Side chains at the interface: a minibinder for a Synechococcus secreted protein

The target is a putative conserved secreted protein from Synechococcus sp. NOUM97013: MRNQGIDSSKELINIGSQRKDSMKRIFLLCSLIALGSSPALARPWVYLTSFSYGGTGEQCLGAARSALANAGFTREEYTSRFDNQKGGLVEALLTNAPVRAKIECDPKLGITSLAVSGLNNDLTYEKYMELFKAEW

The starting design is a 64-residue minibinder: DRHIIVSGQLPLKRKESLLKFVDEQNKKGGNITLLSVEDDNEKYFSFTVRVKPEPIELFHNFLR

Folding the sequences together gives this model.
């Protein structure tokens, strides 16, 4: 009986990687988290739009990275490319504030999707408009 | 036909003024559409609207 007690403990803790996990263990752990992490947290402001772009998905990603940099989204930068490295997702945080931008370049539809979220409406709106008005 | 989805949270006391503002703008050709409104608790509600680009600044000024 090799580490069965340890495996049971892991199973109680390891909710996300075990879809076939006992729902009782997941439910019990979620209940404890829910009691301690009340949804009283502020809801973010979100600005979202989509529009067509005329170039390639790579040109769209380049424009997205440039727009993010010019608007000051330089923290926690991340780029994820789709299959064939044509188009993808770019995201970053504003350098000194809790504002996040995500930009998706869909190469099949030729559509850019832009989302900006943040805790302060004025700053979130301002940064959204900077990205919205960028050259795409 | 671009549009902007705006989601946010406001004090409950502003709920009626939001509904009135959206209604007034819709009489001008449907430039702002209320998609959802939900009370969050005793103090706040959340909303989602679809806004055409033209009135976006006016709407943001209202939100202040």
């Amino acid at each position: 009986m090799r580490n069965q007690g340890i495996d049971s403990s892991k199973e109680l803790i390891n909710i996300g990687s075990q879809r076939k996990d006992s729902m009782k263990r997941i439910f019990l752990l979620c209940s404890l988290i829910a009691l301690g992490s009340s949804p009283a947290l502020a809801r973010p402001w979100v600005y979202l739009t989509s529009f067509s772009y005329g170039g390639t998905g790579e040109q769209c990603l380049g424009a997205a990275r440039s727009a993010l940099a010019n608007a000051g989204f330089t923290r926690e930068e991340y780029t994820s490319r789709f299959d064939n490295q044509k188009g993808g997702l770019v995201e970053a945080l504003l350098t000194n504030a809790p504002v996040r931008a995500k930009i998706e370049c869909d190469p099949k539809l030729g559509i850019t999707s832009l989302a900006v979220s943040g805790l302060n409406n004025d700053l979130t709106y301002e940064k959204y408009m900077e990205l919205f008005k960028a050259e795409w | 036909d671009r549009h902007i989805i705006v989601s946010g949270q406001l004090p409950l006391k502003r709920k009626e003024s939001l509904l009135k503002f959206v209604d007034e703008q819709n009489k001008k050709g449907g430039n702002i559409t209320l998609l959802s409104v939900e009370d969050d608790n005793e103090k706040y509600f959340s909303f989602t609207v679809r806004v055409k680009p033209e009135p976006i600044e006016l709407f943001h000024n209202f939100l202040r």

The site on the target has two parts. A loop bearing Arg43 and Pro44 leads into a strand, Trp45 to Ser50, which offers backbone hydrogen bonds and the aromatic rings of Trp45 and Tyr47. Beside it, a helical stretch presents Asn121, Asp122, Tyr125, Tyr128, Met129 and Phe132.

The starting binder pairs its first strand with the target's strand and lays its second helix against the helical stretch. Binder residues Leu10, Phe47 and Leu63 gather around target Trp45, while binder Asp40 and Arg64 form salt bridges with target Arg43 and Asp122, respectively.

All structures and effects on binding here are computed, from a model's assessment of the predicted interface, and none is measured. Each round makes one or more swaps in the parent, the best design so far, and only an improvement replaces it.

Round 1. V6A and L63M change two hydrophobic residues: Val6, in the first strand, rests on target Tyr47, and Leu63, in the second helix, on target Trp45. Computed binding goes down sharply, and the parent stays. Both new residues keep the same partners, and binder His60 gains a contact with target Asn121. Alanine probably covers too little of the tyrosine ring, although this round alone cannot separate the swaps.

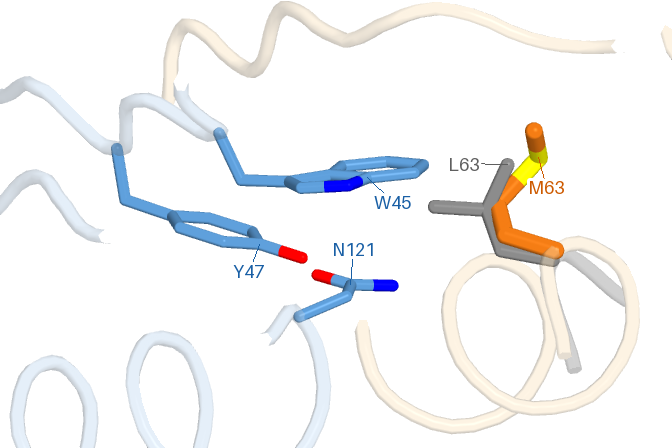
L63M beside target Trp45, Tyr47 and Asn121, with the old side chain gray, the new one orange and target residues blue. Throughout, dashed lines are the polar contacts of just the one model drawn; some don't hold up in repeat predictions, and the text doesn't count them.

Round 2. G8L and L10I fall in the loop after the first strand, where Gly8 grazes target Pro44 and Trp45, and Leu10 lies against Trp45. The pair is predicted to be severely damaging and is dropped. The binder can no longer be placed reliably, so there are no new contacts to read. The loop may not accommodate a long side chain at 8, branching near the backbone at 10, or both.

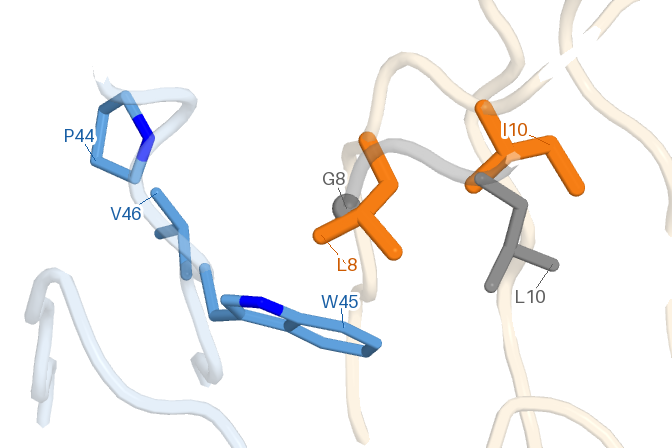
G8L and L10I with target Pro44, Trp45 and Val46.

Round 3. S7I replaces a loop serine whose backbone hydrogen-bonds to target Val46. H60S replaces a second-helix histidine that hydrogen-bonds to target Asp122 and touches both it and Tyr125. Computed binding goes down, so neither is kept. Ile7 retains the backbone bond and adds packing against Val46, while Ser60 touches Tyr125 but loses Asp122. Lost bulk at 60 is a plausible cause, though isoleucine could also strain the loop.

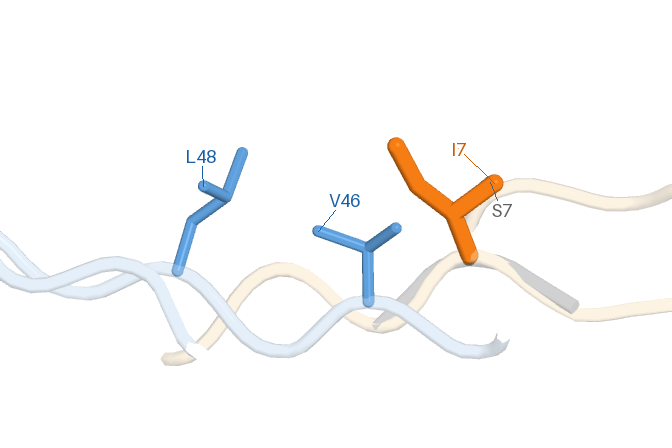
S7I near target Val46 and Leu48, with the old binder laid onto the new pose.

Round 4. F47Y adds a hydroxyl to binder Phe47, a third-strand residue that leans on target Trp45. The swap is predicted to be highly damaging, and phenylalanine stays. No trustworthy arrangement of the complex emerges. A likely reading is that this ring occupies a snug, nonpolar space where a hydroxyl finds neither room nor a partner.

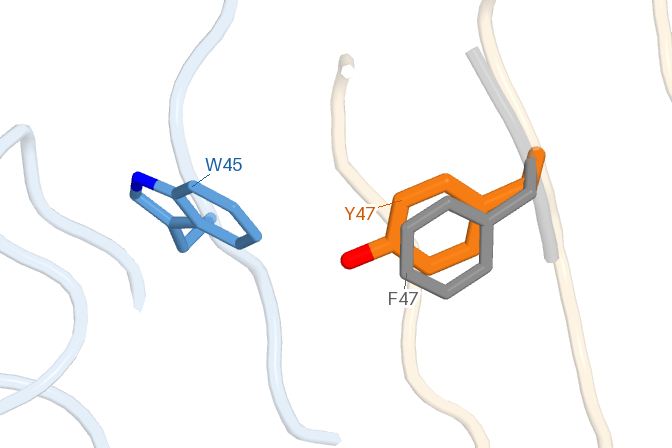
F47Y next to target Trp45.

Round 5. I4K puts a lysine in the first strand, where Ile4 contacts target Tyr128. Computed binding falls steeply, and the swap is discarded. The binder's position on the target becomes uncertain. Presumably it is costly to trade a hydrophobic, strand-favoring residue for a charged one against this aromatic surface.

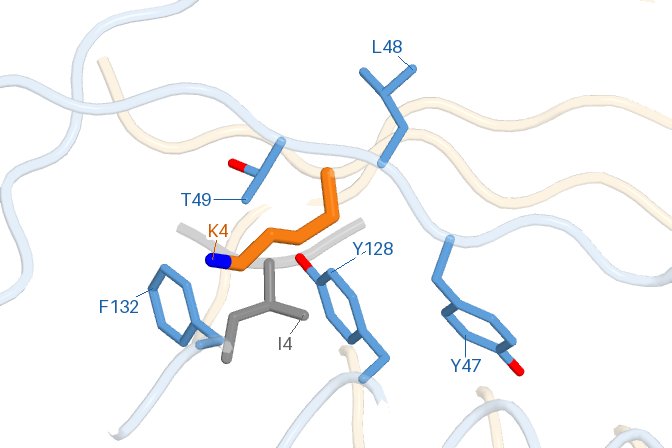
I4K among target Tyr47, Leu48, Thr49, Tyr128 and Phe132.

Round 6. H60Y enlarges the ring that hydrogen-bonds to target Asp122 and sits against Asp122 and Tyr125. It is predicted to be tolerated, with no clear gain, so the parent keeps histidine. Tyr60 reproduces both the hydrogen bond and the packing, which suggests that one polar ring can stand in for another here.

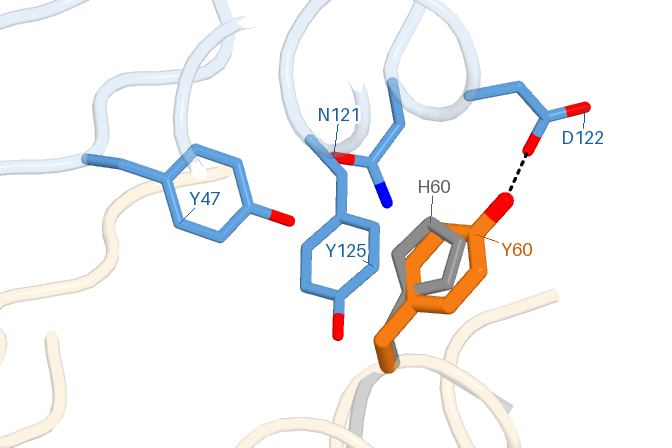
H60Y with target Tyr47, Asn121, Asp122 and Tyr125.

Round 7. I56T alters a second-helix residue that nestles against target Met129. The prediction is that this is damaging, and Ile56 remains. Thr56 loses Met129 and only brushes Tyr125, and binder Arg2 loses its contact with target Phe132. Threonine is branched like isoleucine but is probably too short and polar for this hydrophobic patch.

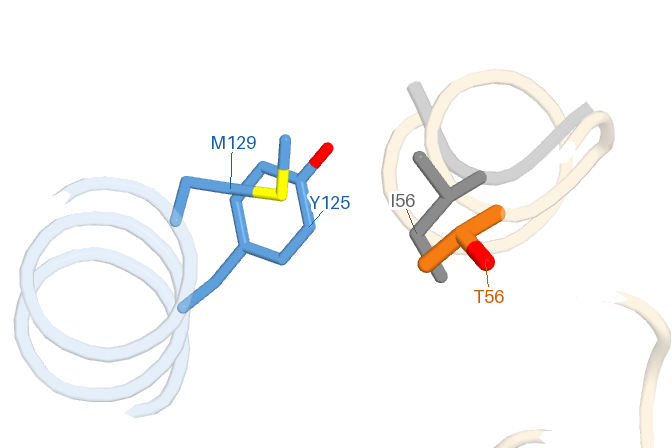
I56T facing target Tyr125 and Met129.

Round 8. L63M now comes alone, replacing the second-helix leucine on target Trp45. Computed binding is essentially unchanged, and the parent stands. Met63 still meets the tryptophan, so another flexible hydrophobic side chain appears to serve. By inference, V6A is the main source of the large loss in round 1.

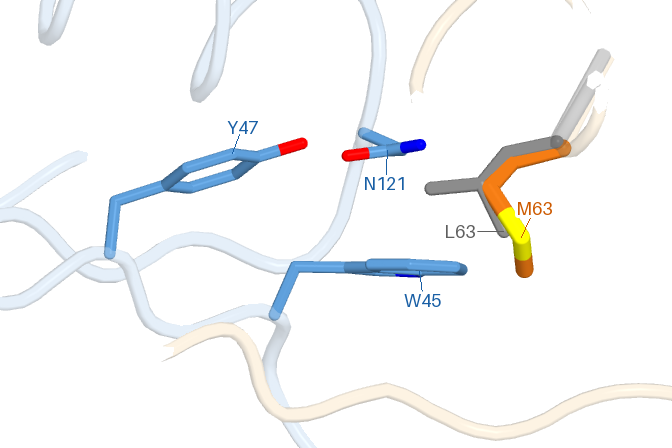
L63M on its own, with target Trp45, Tyr47 and Asn121.

Round 9. S7L and L63I change the serine that shares a backbone bond with target Val46 and the leucine on target Trp45. Together they are predicted to be tolerated, without an advantage that would carry them forward. Leu7 keeps the bond and adds packing against Val46, and Ile63 stays on Trp45. Bulk at 7 thus seems acceptable, which points round 3's loss toward H60S or toward isoleucine's particular shape at 7.

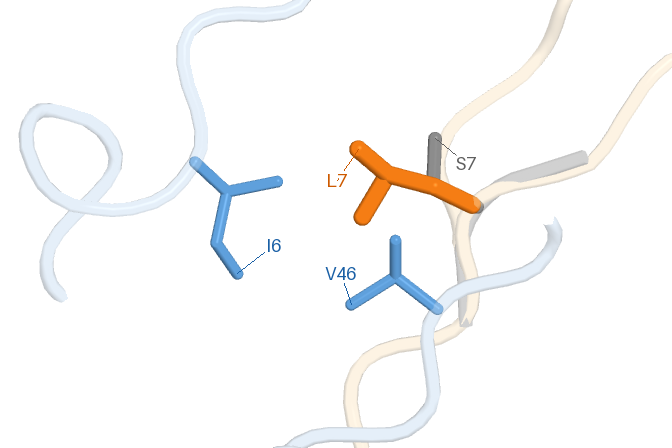
S7L near target Val46, with the old binder superimposed on the new pose.

Round 10. I56Y and E57L are neighbors in the second helix, where Ile56 contacts target Met129 and Glu57 just reaches target Tyr125. Computed binding drops a long way, and both are left behind. Both new side chains settle on Tyr125, and position 56 gives up Met129. As with threonine, leaving Met129 accompanies a loss, so isoleucine's fit may matter, although E57L could share the blame.

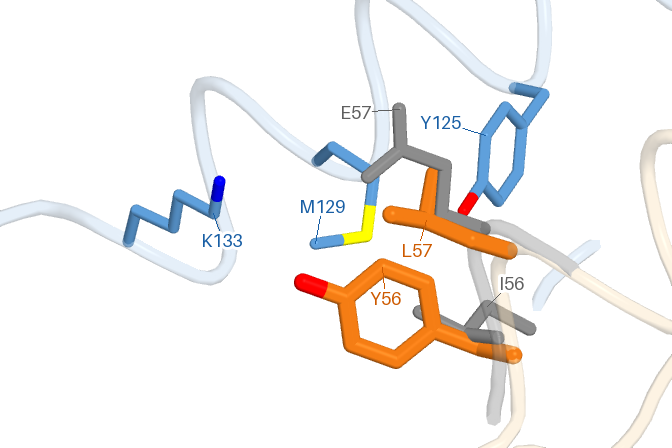
I56Y and E57L with target Tyr125, Met129 and Lys133.

Round 11. R50Q, in the third strand, and P55Y, in the second helix, replace binder residues that have no consistent contact with the target. The pair is predicted to be advantageous and becomes the new parent. Neither new residue holds a contact with the target either, but binder Ile56 now also reaches target Tyr47. Removing a proline might let the helix settle differently, yet the contacts do not establish why the design improves or which swap is responsible.

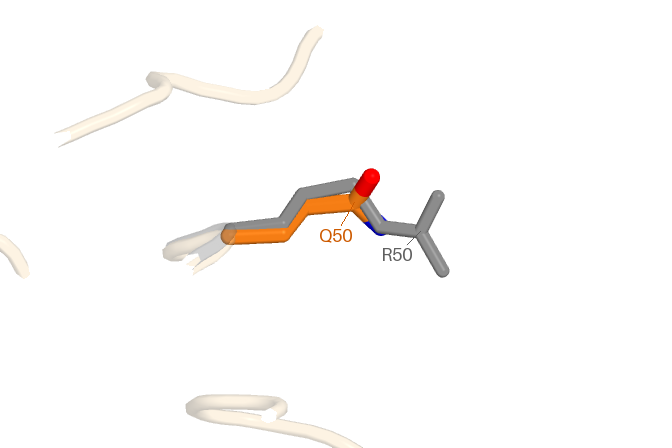
R50Q, with no target residue close enough to be drawn.

Round 12. I5K changes a first-strand residue that both lies against target Leu48 and hydrogen-bonds to it, backbone to backbone. Computed binding holds steady, and the parent retains Ile5. Lys5 preserves both interactions. The backbone bond needs no particular side chain, and lysine's hydrocarbon stem can probably cover Leu48 while its charge stays in water. Adjacent strand residues point opposite ways, which may explain the contrast with I4K.

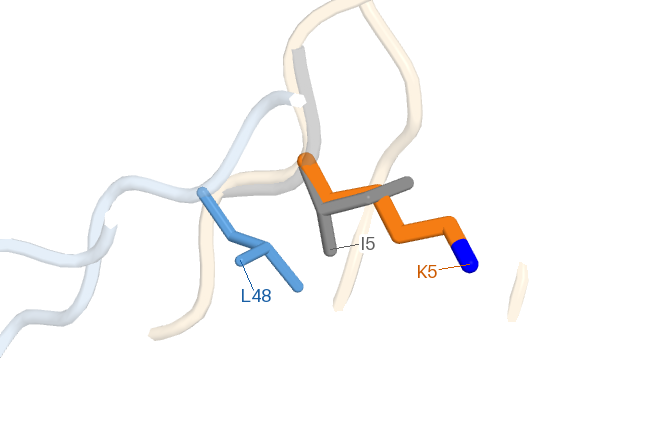
I5K alongside target Leu48.

Round 13. I4F and Q9Y introduce two aromatic rings. In this parent, Ile4 touches target Tyr128 and Phe132, and the loop residue Gln9 touches target Arg43. The combination is predicted to be strongly damaging and is not kept. Phe4 adds target Thr49 to its partners, Tyr9 stays on Arg43, and binder Tyr44 joins it there, but binder Pro53 loses Phe132. The larger ring at 4 may wedge the second helix away, though Q9Y cannot be cleared.

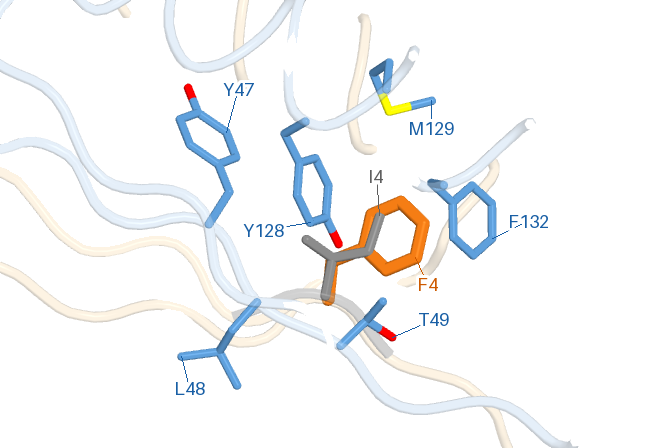
I4F amid target Tyr47, Thr49, Tyr128, Met129 and Phe132.

Round 14. G8A and L10K change the glycine that skims target Pro44 and Trp45 and the leucine that rests on Trp45. Computed binding goes far down, leaving the parent as it is. Both new residues contact Trp45, as binder Val6 now does, while Ile56 loses target Tyr47. Both damaging swap pairs at these positions remove Leu10, so its shape and nonpolar character may be important, but neither pair isolates it.

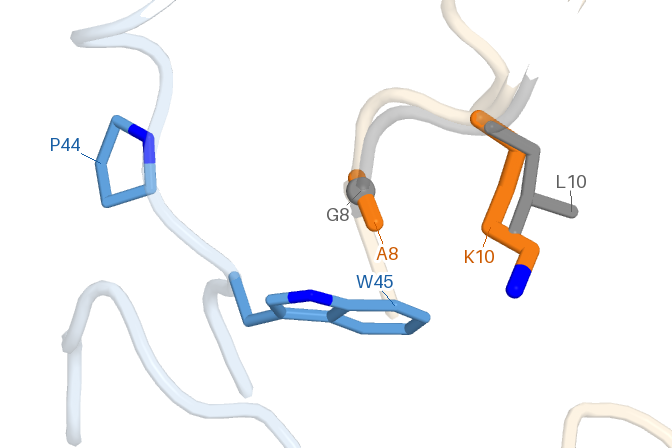
G8A and L10K beside target Pro44 and Trp45.

Round 15. G8P exchanges that same flexible glycine, lightly touching target Pro44 and Trp45, for the most constrained residue. Computed binding goes up, and Pro8 joins the parent. The proline fits against target Arg43, Pro44 and Trp45, and the binder shifts. Its Arg2 leaves target Phe51 and Phe132 and makes a backbone hydrogen bond to Thr49. Binder His3 takes over target Tyr128 from Ile4 and also hydrogen-bonds to it. Proline probably helps by stiffening the loop while supplying a compact nonpolar surface, though the rearranged strand may contribute too.

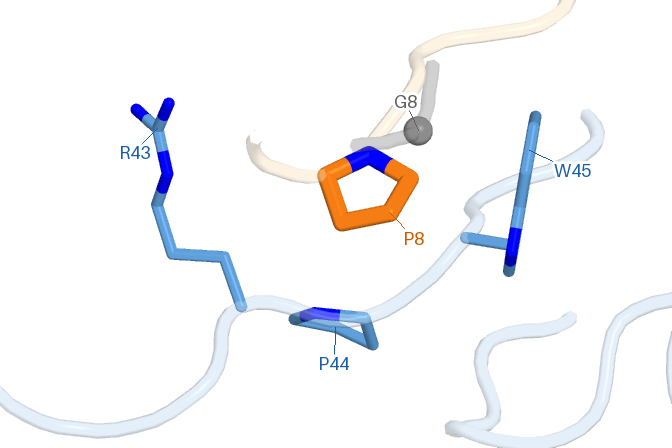
G8P with target Arg43, Pro44 and Trp45.

Round 16. H60I puts a nonpolar side chain in place of the histidine that hydrogen-bonds to target Asp122 and contacts Asp122 and Tyr125. The swap is predicted to be tolerated but no better, so His60 stays. Ile60 lets go of Asp122 and lies against target Tyr47 and Tyr125. The hydrogen bond therefore seems dispensable when there is enough packing to replace it, which serine may have been too small to provide.

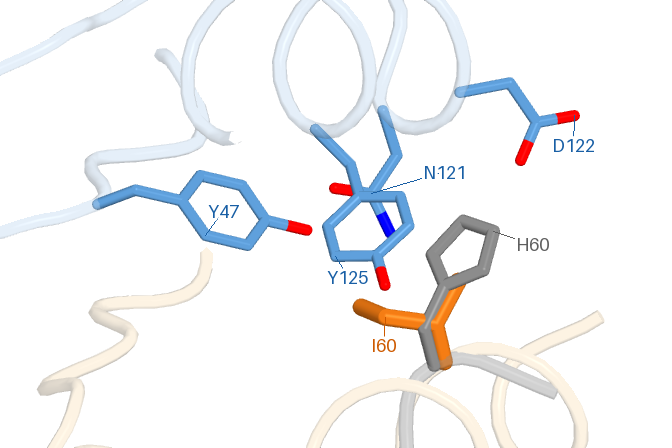
H60I with target Tyr47, Asn121, Asp122 and Tyr125, the old binder overlaid on the new pose.

Round 17. S7V and R64Y change Ser7, which in the shifted pose touches target Trp45, and the terminal Arg64, which lies against target Asp122 in a salt bridge. Computed binding goes down heavily, and both are rejected. Val7 stays on Trp45, and Tyr64 touches and hydrogen-bonds to Asp122 without pairing charges. Binder Ile56 gains target Tyr128, but Ile5 and Leu10 both lose Trp45. The cost could come from the missing salt bridge, from valine disturbing the loop around the tryptophan, or from both.

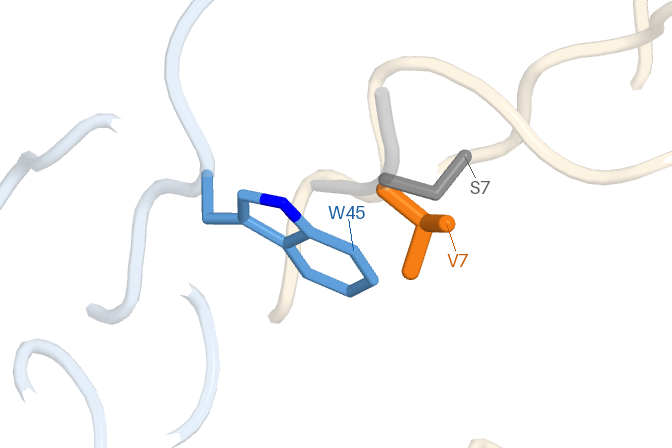
S7V beside target Trp45, with the old binder laid onto the new pose.

The best design is that of round 15, which carries G8P, R50Q and P55Y and is predicted to bind far better than the start: DRHIIVSPQLPLKRKESLLKFVDEQNKKGGNITLLSVEDDNEKYFSFTVQVKPEYIELFHNFLR

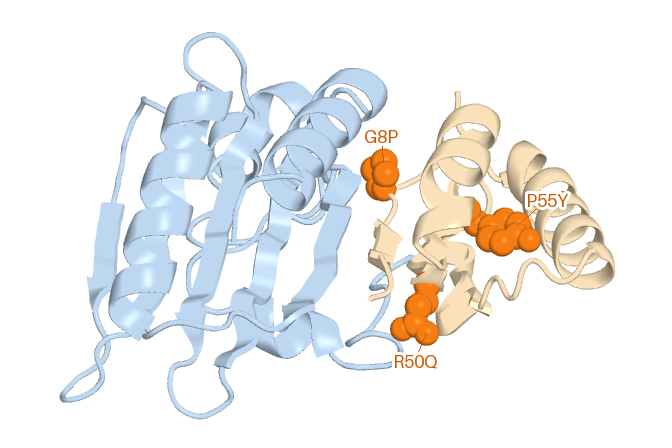
The whole final complex, with the target pale blue, the binder pale orange and the side chains changed by G8P, R50Q and P55Y as orange spheres.

The predictions favor a binder that surrounds target Trp45 with nonpolar side chains, here Ile5, Pro8, Leu10, Phe47 and Leu63. Proline at 8 is the one swap shown to help by itself, and position 63 accepts methionine or isoleucine. They also favor backbone pairing along the target's strand, which in the final pose joins binder Arg2, Ile4 and Val6 to target Thr49, Leu48 and Val46, with binder His3 on target Tyr128 and Phe132.

Against the target's helix, the favored binder has isoleucine at 56 to reach Met129, and a sizable residue at 60 to cover Tyr125, whether histidine, tyrosine or isoleucine. It retains the salt bridges from binder Asp40 and Arg64, though neither is tested alone. Gln50 and Tyr55 are favored as a pair, apparently through an indirect effect.

The predictions argue against a hydroxyl on binder Phe47, lysine at 4, threonine at 56 and, by inference, alanine at 6, all judged before the pose shifts. Paired swaps give less certain warnings against replacing Leu10 or Arg64, shrinking position 60, placing aromatic rings at 4 or 56, and putting valine or isoleucine at 7. Several of those variants gain contacts while computed binding falls, so the fit of a side chain seems to matter more than how much it touches.